Side-chain changes at the interface of a minibinder and an SKP1-like protein

The binding site on this eukaryotic SKP1-like protein mixes aliphatic and aromatic side chains with amides and charged groups, spread over helices and loops. A binder must displace water from this surface while compensating any polar group that it buries.

The target sequence is: MATKVKLMSSDAQMFEVDEDVAFQSQTVKNLVEDAGTEDAIPLPNVSGRILAKVIEYSKYHVEAEKKGADDKPTKTEDDVKRWDDEFVKVDQATLFDLILAANYLNIKGLLDLTCQTVAQMIKGKTPEEIRKTFNIKNDFTPEEEEEVRRENQWAFD

The starting minibinder, of 74 residues, is: RRRRYDELLFRLRRGSPEAEALFIVLVRYYKDRAERFDRERARREFRELLRELGFLFKAPAEELEEAFYELLFQ

Co-folded model of the target and the binder:
């Protein structure tokens, strides 16, 4: 009988998943080992929309690692790569939210996948092009900007 | 466990979640390059990038680099 783990998102959505799926996250694994599975584990840094996608990733990868009747993985490396490539065809805001969630939840495969996806988007770009591509806001006051500028100019090498 | 890095991430989120995510990406990218290819070149390239992007992260480049070095040696 498979043990279920209950996860609660930052906006109070509840998800119930098999233990092996939940344990793709080292953070969740540690929490379950400390507190058991009777109560839901709150994940205050992950919205329900993002948690649903994290669970989708984790379910696929648990299944991909299972062995078939001949003791071979049920998914080939090419199958996994194609699935992963499709999984990250999301808008930039979602991709960044997945990076933050994977980092918080310590899901190495998801963090590697999402970070590599963003890294390809920034390859060969200037800092100004990166800022424009990702719409990063600068909300420094003029005084804060001057202070940071002086400190960075003072640093050698 | 990664105190300096975790404190920096918290501060970057104050500026924008996009800046925090981008910093995570850059640290992991250069850590991977340092481990698989050429550690000294990866460190030089990351330092140069940090000098150009420190303004975006609302932090001195030295502080950003120190957080990276903390992770590199774990």
């Amino acid at each position: 009988m498979a043990t279920k783990v209950k996860l609660m998102s930052s906006d109070a959505q509840m998800f119930e998943v098999d233990e092996d799926v939940a344990f793709q996250s080292q953070t969740v694994k540690n929490l379950v080992e400390d507190a058991g599975t009777e109560d839901a584990i709150p994940l205050p840094n992950v919205s329900g929309r993002i948690l649903a996608k994290v669970i989708e990733y984790s379910k696929y990868h648990v299944e991909a690692e299972k062995k078939g009747a001949d003791d071979k993985p049920t998914k080939t490396e090419d199958d996994v790569k194609r699935w992963d490539d499709e999984f990250v065809k999301v808008d930039q805001a979602t991709l960044f939210d997945l990076i933050l969630a994977a980092n918080y939840l310590n899901i190495k495969g998801l963090l590697d996948l999402t970070c590599q996806t963003v890294a390809q988007m920034i390859k060969g770009k200037t800092p100004e092009e990166i800022r424009k591509t990702f719409n990063i806001k600068n909300d420094f006051t003029p005084e804060e900007e001057e202070e940071v500028r002086r400190e960075n100019q003072w640093a050698f090498d | 466990r990664r105190r300096r890095y975790d404190e920096l991430l918290f501060r970057l989120r104050r500026g924008s979640p996009e800046a925090e995510a981008l910093f995570i990406v850059l640290v992991r990218y250069y850590k991977d390059r340092a481990e698989r290819f050429d550690r000294e070149r990866a460190r030089r390239e990351f330092r140069e990038l940090l000098r150009e992007l420190g303004f975006l992260f609302k932090a001195p480049a030295e502080e950003l680099e120190e957080a990276f070095y903390e992770l590199l040696f774990q």

All structures here are computed, as is every judgment that a change strengthens, weakens or preserves binding, and none is measured. Each round alters the binder and is compared with the baseline, the best design so far. Changes come in pairs, so an outcome belongs to both together.

1. In Leu22Val + Ala61Thr, the original leucine on helix 2 grazes target Ile122, Ile130, Phe134 and Ile136, while the alanine on helix 4 makes a backbone hydrogen bond to target Asn152. The variant ranks lower and is set aside. It cannot be placed reliably on the target, although a shorter valine might reach that hydrophobic cluster less well.

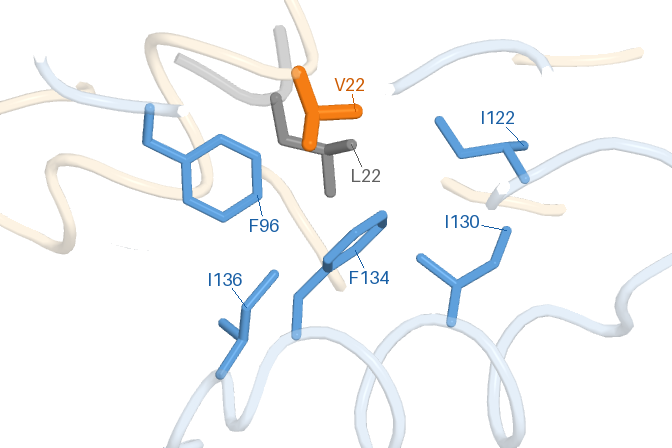
Leu22Val, with the old side chain gray, the new one orange, and target Phe96, Ile122, Ile130, Phe134 and Ile136 blue. Dashes in these pictures mark polar contacts in a single prediction; some don't hold up in repeat predictions, and the text doesn't count them.

2. Pro17Met + Ile24Glu alters helix 2, where the proline brushes target Leu100 and the isoleucine rests against Ile99 and Asn103. Computed binding goes down, and the baseline stands. The binding geometry is uncertain, but burying a carboxylate beside target Ile99 would plausibly be costly.

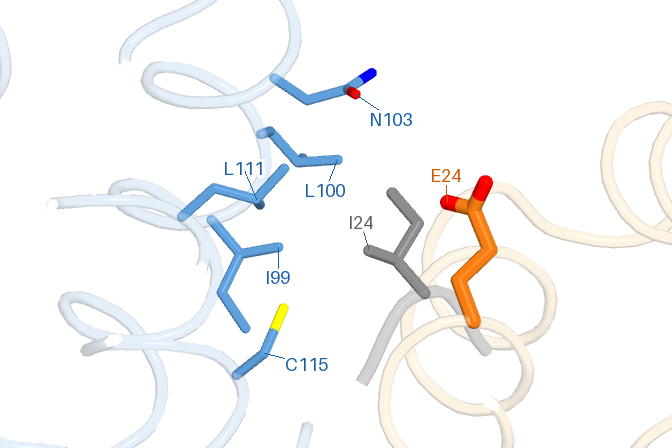
Ile24Glu beside target Ile99, Leu100 and Asn103.

3. Gly54Asn + Pro60Asn replaces a helix 3 glycine lightly touching target Val148 and Asn152, and a loop proline skimming Glu151 and Asn152. Predicted affinity is about the same, and neither change is kept. Both asparagines retain these light contacts, and binder Asn54 also brushes target Phe140, suggesting tolerant, peripheral positions.

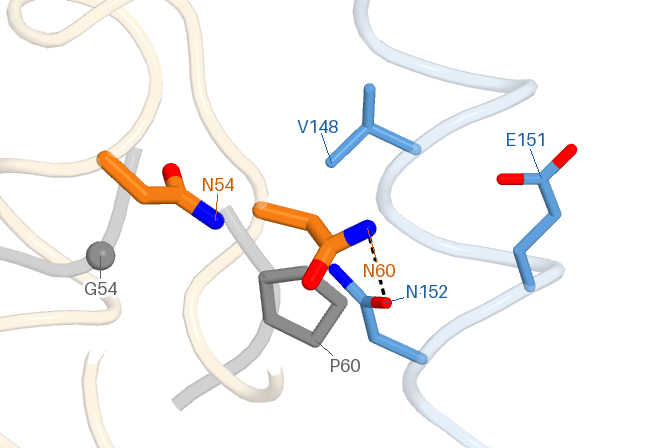
Gly54Asn + Pro60Asn near target Val148, Glu151 and Asn152.

4. Val25Leu + Phe55Leu changes a helix 2 valine seated against target Cys115, Val118 and Ala119, and a helix 3 phenylalanine lying on Asn138. The pair is predicted to destabilize the complex and is dropped. No dependable arrangement emerges. Leucine may crowd the space that valine occupies, though losing the aromatic ring could also matter.

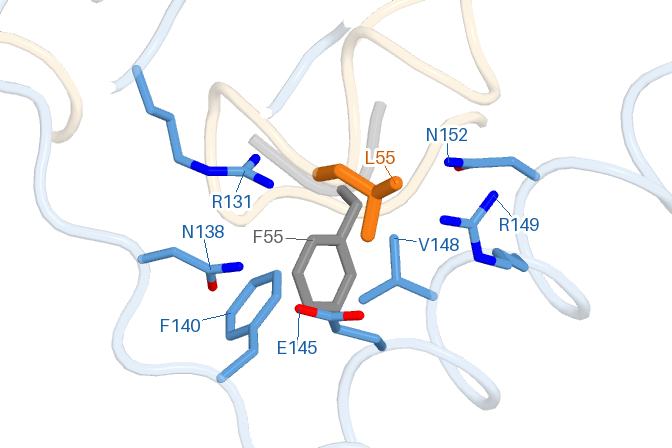
Phe55Leu among target Arg131, Asn138, Phe140 and Val148.

5. Before Ala21Glu + Lys58Tyr, the helix 2 alanine contacts target Phe96 and Leu100, and the loop lysine forms a salt bridge with Asp139 while leaning on Phe140. Predicted affinity is lower, so the baseline remains. The new contacts are unresolved, but the pair puts charge at a nonpolar patch and removes an ion pair, and either could be responsible.

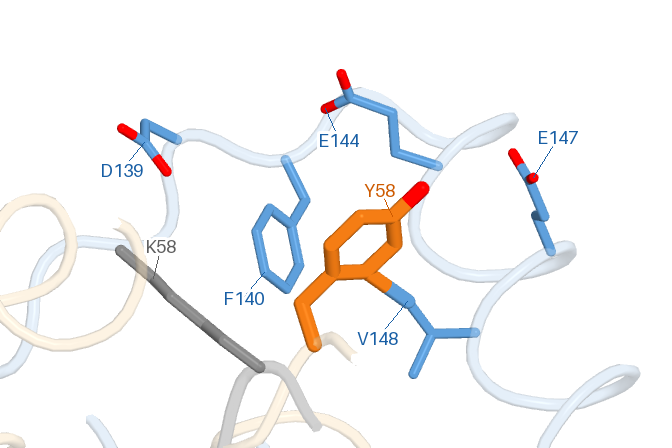
Lys58Tyr with target Asp139, Phe140 and Glu144.

6. Ala21Glu + Leu56Tyr again replaces the alanine facing target Phe96 and Leu100, now with a helix 3 leucine that just reaches Arg131. This variant also ranks lower and is discarded, with no trustworthy placement. The shared glutamate suggests that charge suits position 21 poorly, although it is never tested alone.

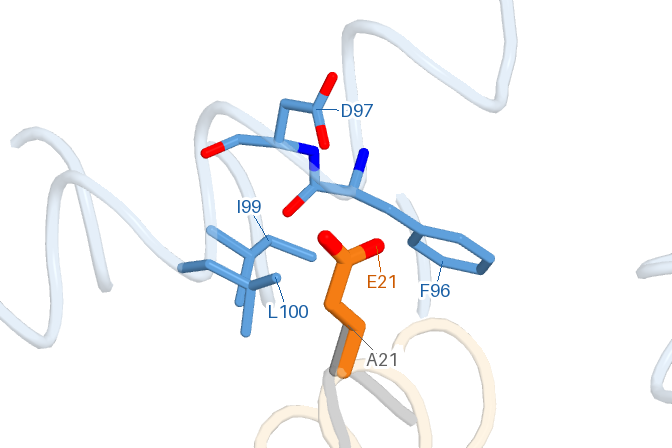
Ala21Glu, overlaid on the earlier design's pose, near target Phe96, Asp97, Ile99 and Leu100.

7. Ile24Ser + Arg47Asn exchanges the isoleucine against target Ile99 and Asn103, together with a helix 3 arginine that has no persistent partner. The result is expected to be a weaker binder and is not retained. Its position on the target is unclear, but lost nonpolar bulk at position 24 seems the likelier cause.

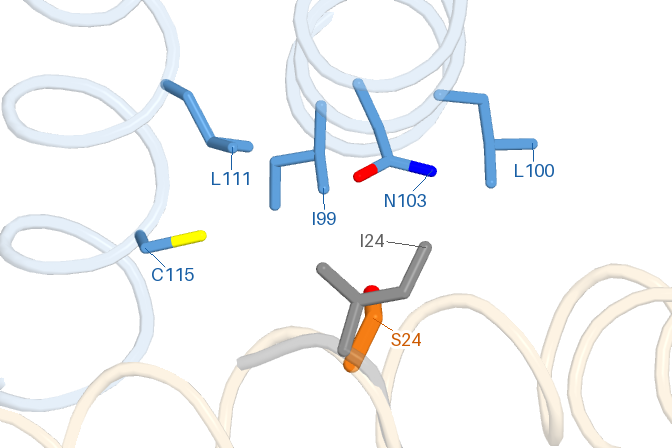
Ile24Ser, overlaid on the earlier design's pose, beside target Ile99, Asn103 and Leu111.

8. Leu53Tyr + Phe55Pro alters helix 3, where the leucine meets target Pro127 and the phenylalanine meets Asn138. Computed binding goes up, and this becomes the baseline. Tyr53 hydrogen-bonds to the backbone of target Lys125 and lies against Ile130, while Pro55 makes a backbone hydrogen bond to target Arg131. Binder Ala21 gains contact with target Ile99, and binder Leu56 with Pro127 and Ile130. Tyrosine may help by combining a packing surface with a polar tip, and proline may reseat the helix.

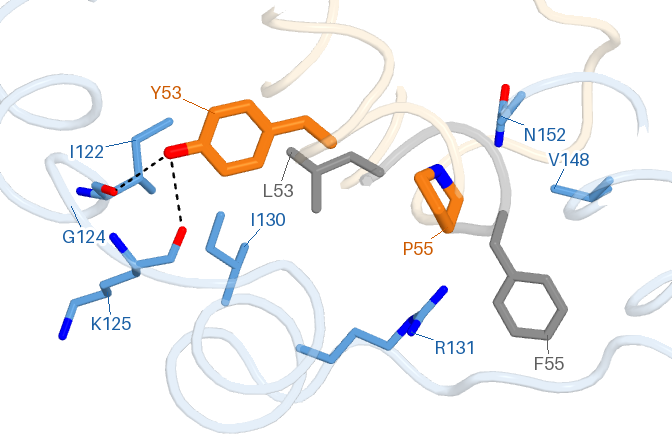
Leu53Tyr + Phe55Pro with target Lys125, Ile130 and Arg131.

9. Arg13Leu + Pro55Trp replaces a helix 1 arginine that grazes target Asn45 and the proline bonded to target Arg131. The design ranks far lower, leaving the baseline in place. No reliable complex is obtained. The bulky indole may be hard to accommodate, but there are no contacts to confirm this.

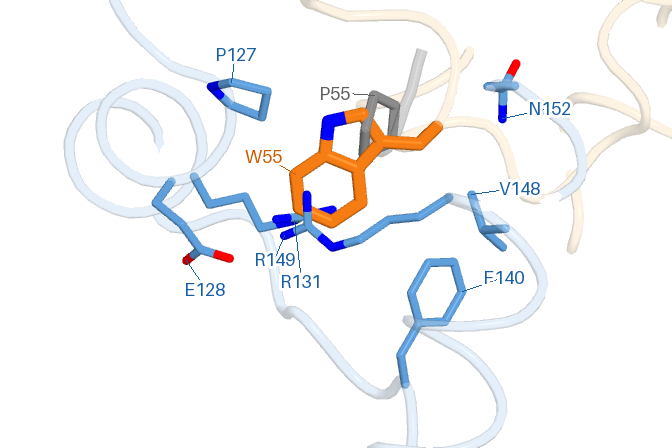
Pro55Trp among target Pro127, Glu128, Arg131 and Phe140.

10. In Arg28Asn + Pro55His, the helix 2 arginine touches target Leu111 and pairs with Asp112, but lies near the like charge of Lys108. The proline has its backbone bond to target Arg131. The changes are predicted to stabilize the complex and are carried forward. Asn28 sits against target Leu111 and Cys115, and His55 against Pro127. Binder Arg2 and Tyr5 gain hydrogen bonds to target Asn103, while binder Ala21, Leu22 and Leu56 lose packing with Ile99, Ile122 and Ile130, respectively. Relieved repulsion and the new bonds may outweigh these losses and that of the salt bridge.

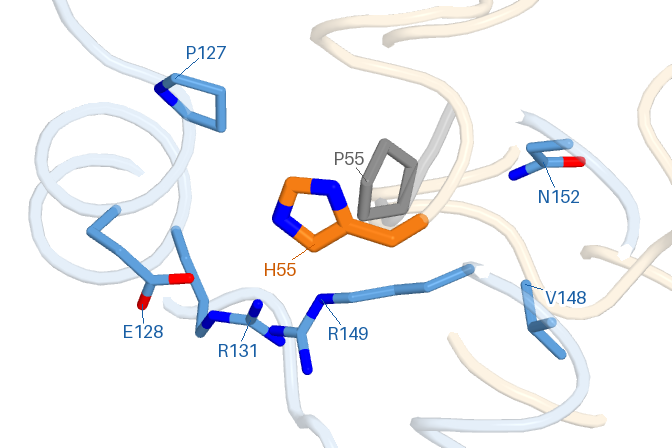
Pro55His beside target Pro127, Glu128 and Arg131.

11. Ala19Met + Glu20Trp enlarges two helix 2 residues, the first brushing target Ile136 and the second resting on Leu100. Predicted affinity is much lower, and the pair is rejected. The binder has no well-defined placement, so crowding by the larger side chains is only a possible explanation.

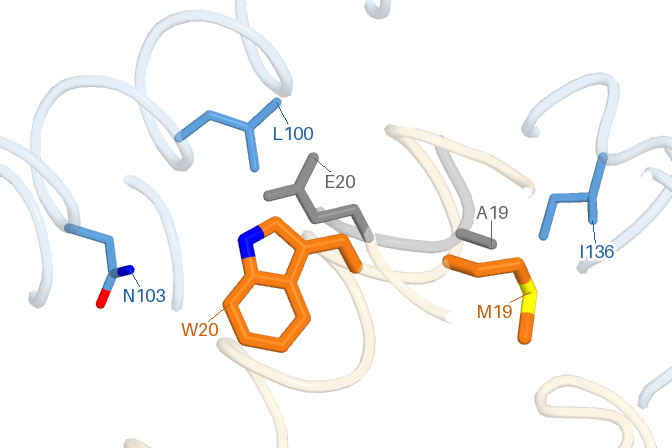
Ala19Met + Glu20Trp near target Leu100, Asn103 and Ile136.

12. Lys58Arg + Ala61Pro concerns the lysine engaging target Asp139 and Phe140, and the alanine that touches Asn152 and forms a backbone hydrogen bond with it. Computed binding is essentially unchanged, and the baseline holds. Arg58 preserves both salt bridge and packing, as its similar chemistry would suggest. Pro61 keeps the contact without the hydrogen bond, which may therefore contribute little.

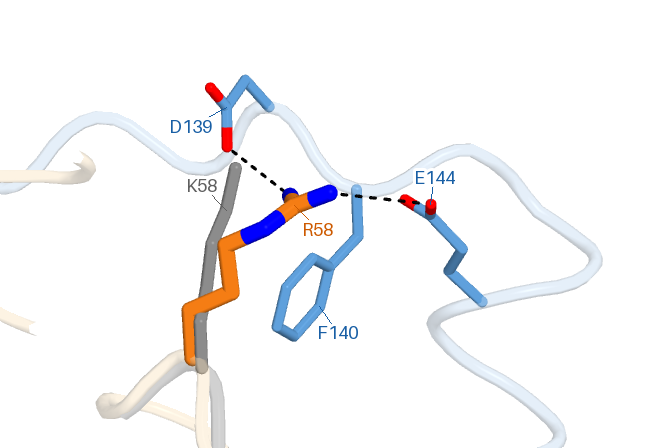
Lys58Arg with target Asp139, Phe140 and Glu144.

13. Glu18Gly + Ala21Ile changes two helix 2 residues that contact target Phe96, the alanine also meeting Leu100. The design ranks far higher and becomes the baseline. Ile21 spans target Phe96, Leu100 and Phe134, while Gly18 only skims Phe134 and Ile136. Binder Ser16 and Ala19 now lie against target Ile136, and Leu22 against Ile130, although binder Glu52 loosens from Pro127. Isoleucine probably fills the hydrophobic patch better, and removing the glutamate may allow a closer approach.

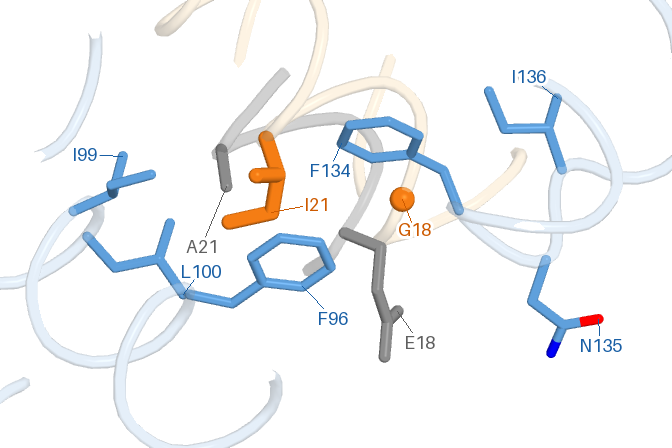
Glu18Gly + Ala21Ile among target Phe96, Leu100, Phe134 and Ile136.

14. Glu52Asp + Pro60Arg replaces a helix 3 glutamate in slight contact with target Pro127 and a loop proline now lacking a steady partner. The ranking stays about level, and neither change is adopted. Asp52 still grazes Pro127, Arg60 meets target Glu151, and binder Arg47 reaches target Phe156. These added contacts may be too exposed to contribute much.

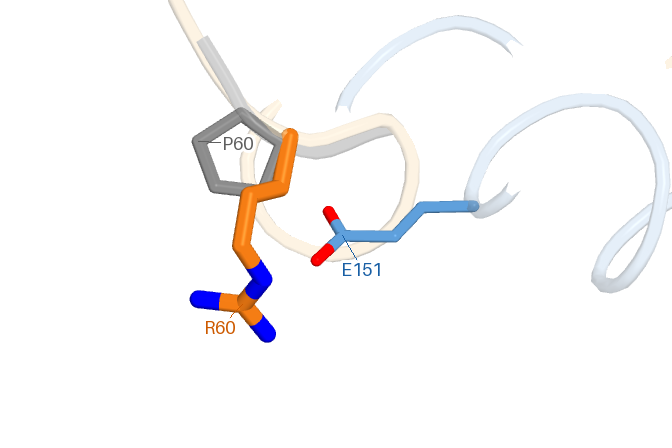
Pro60Arg beside target Glu151, with the old binder overlaid on the new pose.

15. Ile21Ser + Ile24Leu alters the isoleucine spanning target Phe96, Leu100 and Phe134 and the one against Ile99 and Asn103. Computed binding goes down sharply, so both isoleucines stay. Ser21 retains only Phe134. Leu24 keeps both partners and binder Leu22 gains target Ile136, but binder Arg2 and Tyr5 lose their hydrogen bonds to Asn103, and Tyr5 its packing there. Uncovering the hydrophobic patch is a likely cost, and leucine's different branching may also disturb its neighbours.

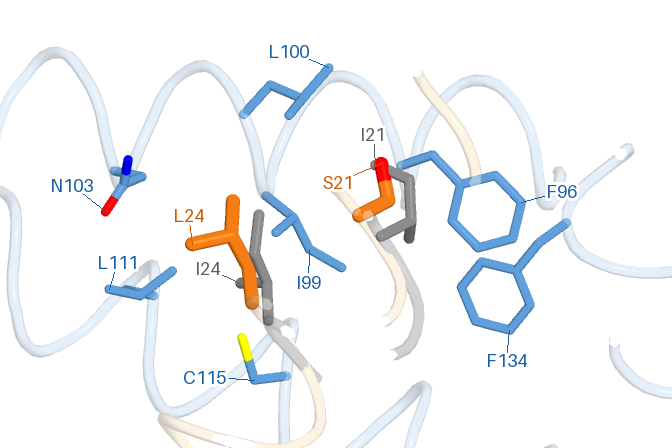
Ile21Ser + Ile24Leu with target Phe96, Ile99, Leu100, Asn103 and Phe134.

16. Leu22Met + Tyr29Ser changes helix 2 where the leucine contacts target Ile130 and Phe134 and the tyrosine covers Gln116 and Ala119. The variant is expected to be a much weaker binder and is not kept. Met22 lies against target Ile122 and Ile130, and Ser29 scarcely reaches Ala119. Binder Ala19 loses target Ile136, and Tyr53 its bond to Lys125. Reduced packing and the lost bond plausibly outweigh a new salt bridge from binder Asp32 to target Lys108 and a contact from Arg47 to Phe156.

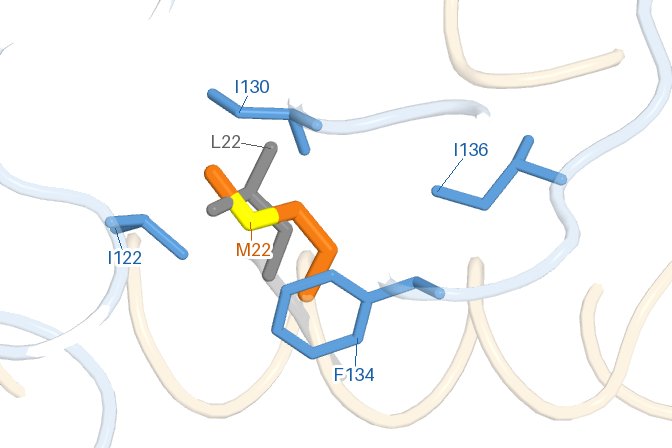
Leu22Met among target Ile122, Ile130, Phe134 and Ile136.

The best design comes from round 13 and carries Glu18Gly + Ala21Ile + Arg28Asn + Leu53Tyr + Phe55His. It ranks far higher than the start, and its interface is predicted with confidence.

Its sequence is: RRRRYDELLFRLRRGSPGAEILFIVLVNYYKDRAERFDRERARREFRELLREYGHLFKAPAEELEEAFYELLFQ

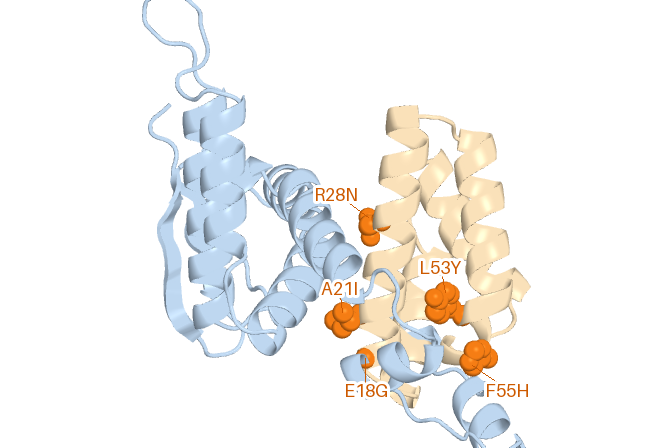
The final complex, with the target pale blue, the binder pale orange, and side chains that differ from the start as orange spheres.

The predictions favor a binder whose helix 2 presents a closely fitted, largely hydrophobic face. Binder Ile21 covers target Phe96, Leu100 and Phe134, Leu22 meets Ile130 and Phe134, and Ile24 meets Ile99 and Asn103. Further along, compact Val25 and aromatic Tyr29 flank target Ala119. The favored combinations also have glycine at position 18 and a neutral amide at 28. Around this core, binder Arg2 and Tyr5 hydrogen-bond to target Asn103, Tyr53 bonds to the Lys125 backbone, and His55 rests on Pro127. Either lysine or arginine appears to suit position 58, beside target Asp139 and Phe140, whereas positions 52, 54 and 60 seem tolerant.

With the caution that no change is tested alone, the predictions disfavor glutamate or serine at binder positions 21 and 24, a small residue at 29, added bulk at 19 and 20, and tryptophan or leucine at 55. Even conservative replacements at 22, 24 and 25 occur only in lower-ranking designs, which suggests that this site selects for side-chain shape as well as hydrophobicity.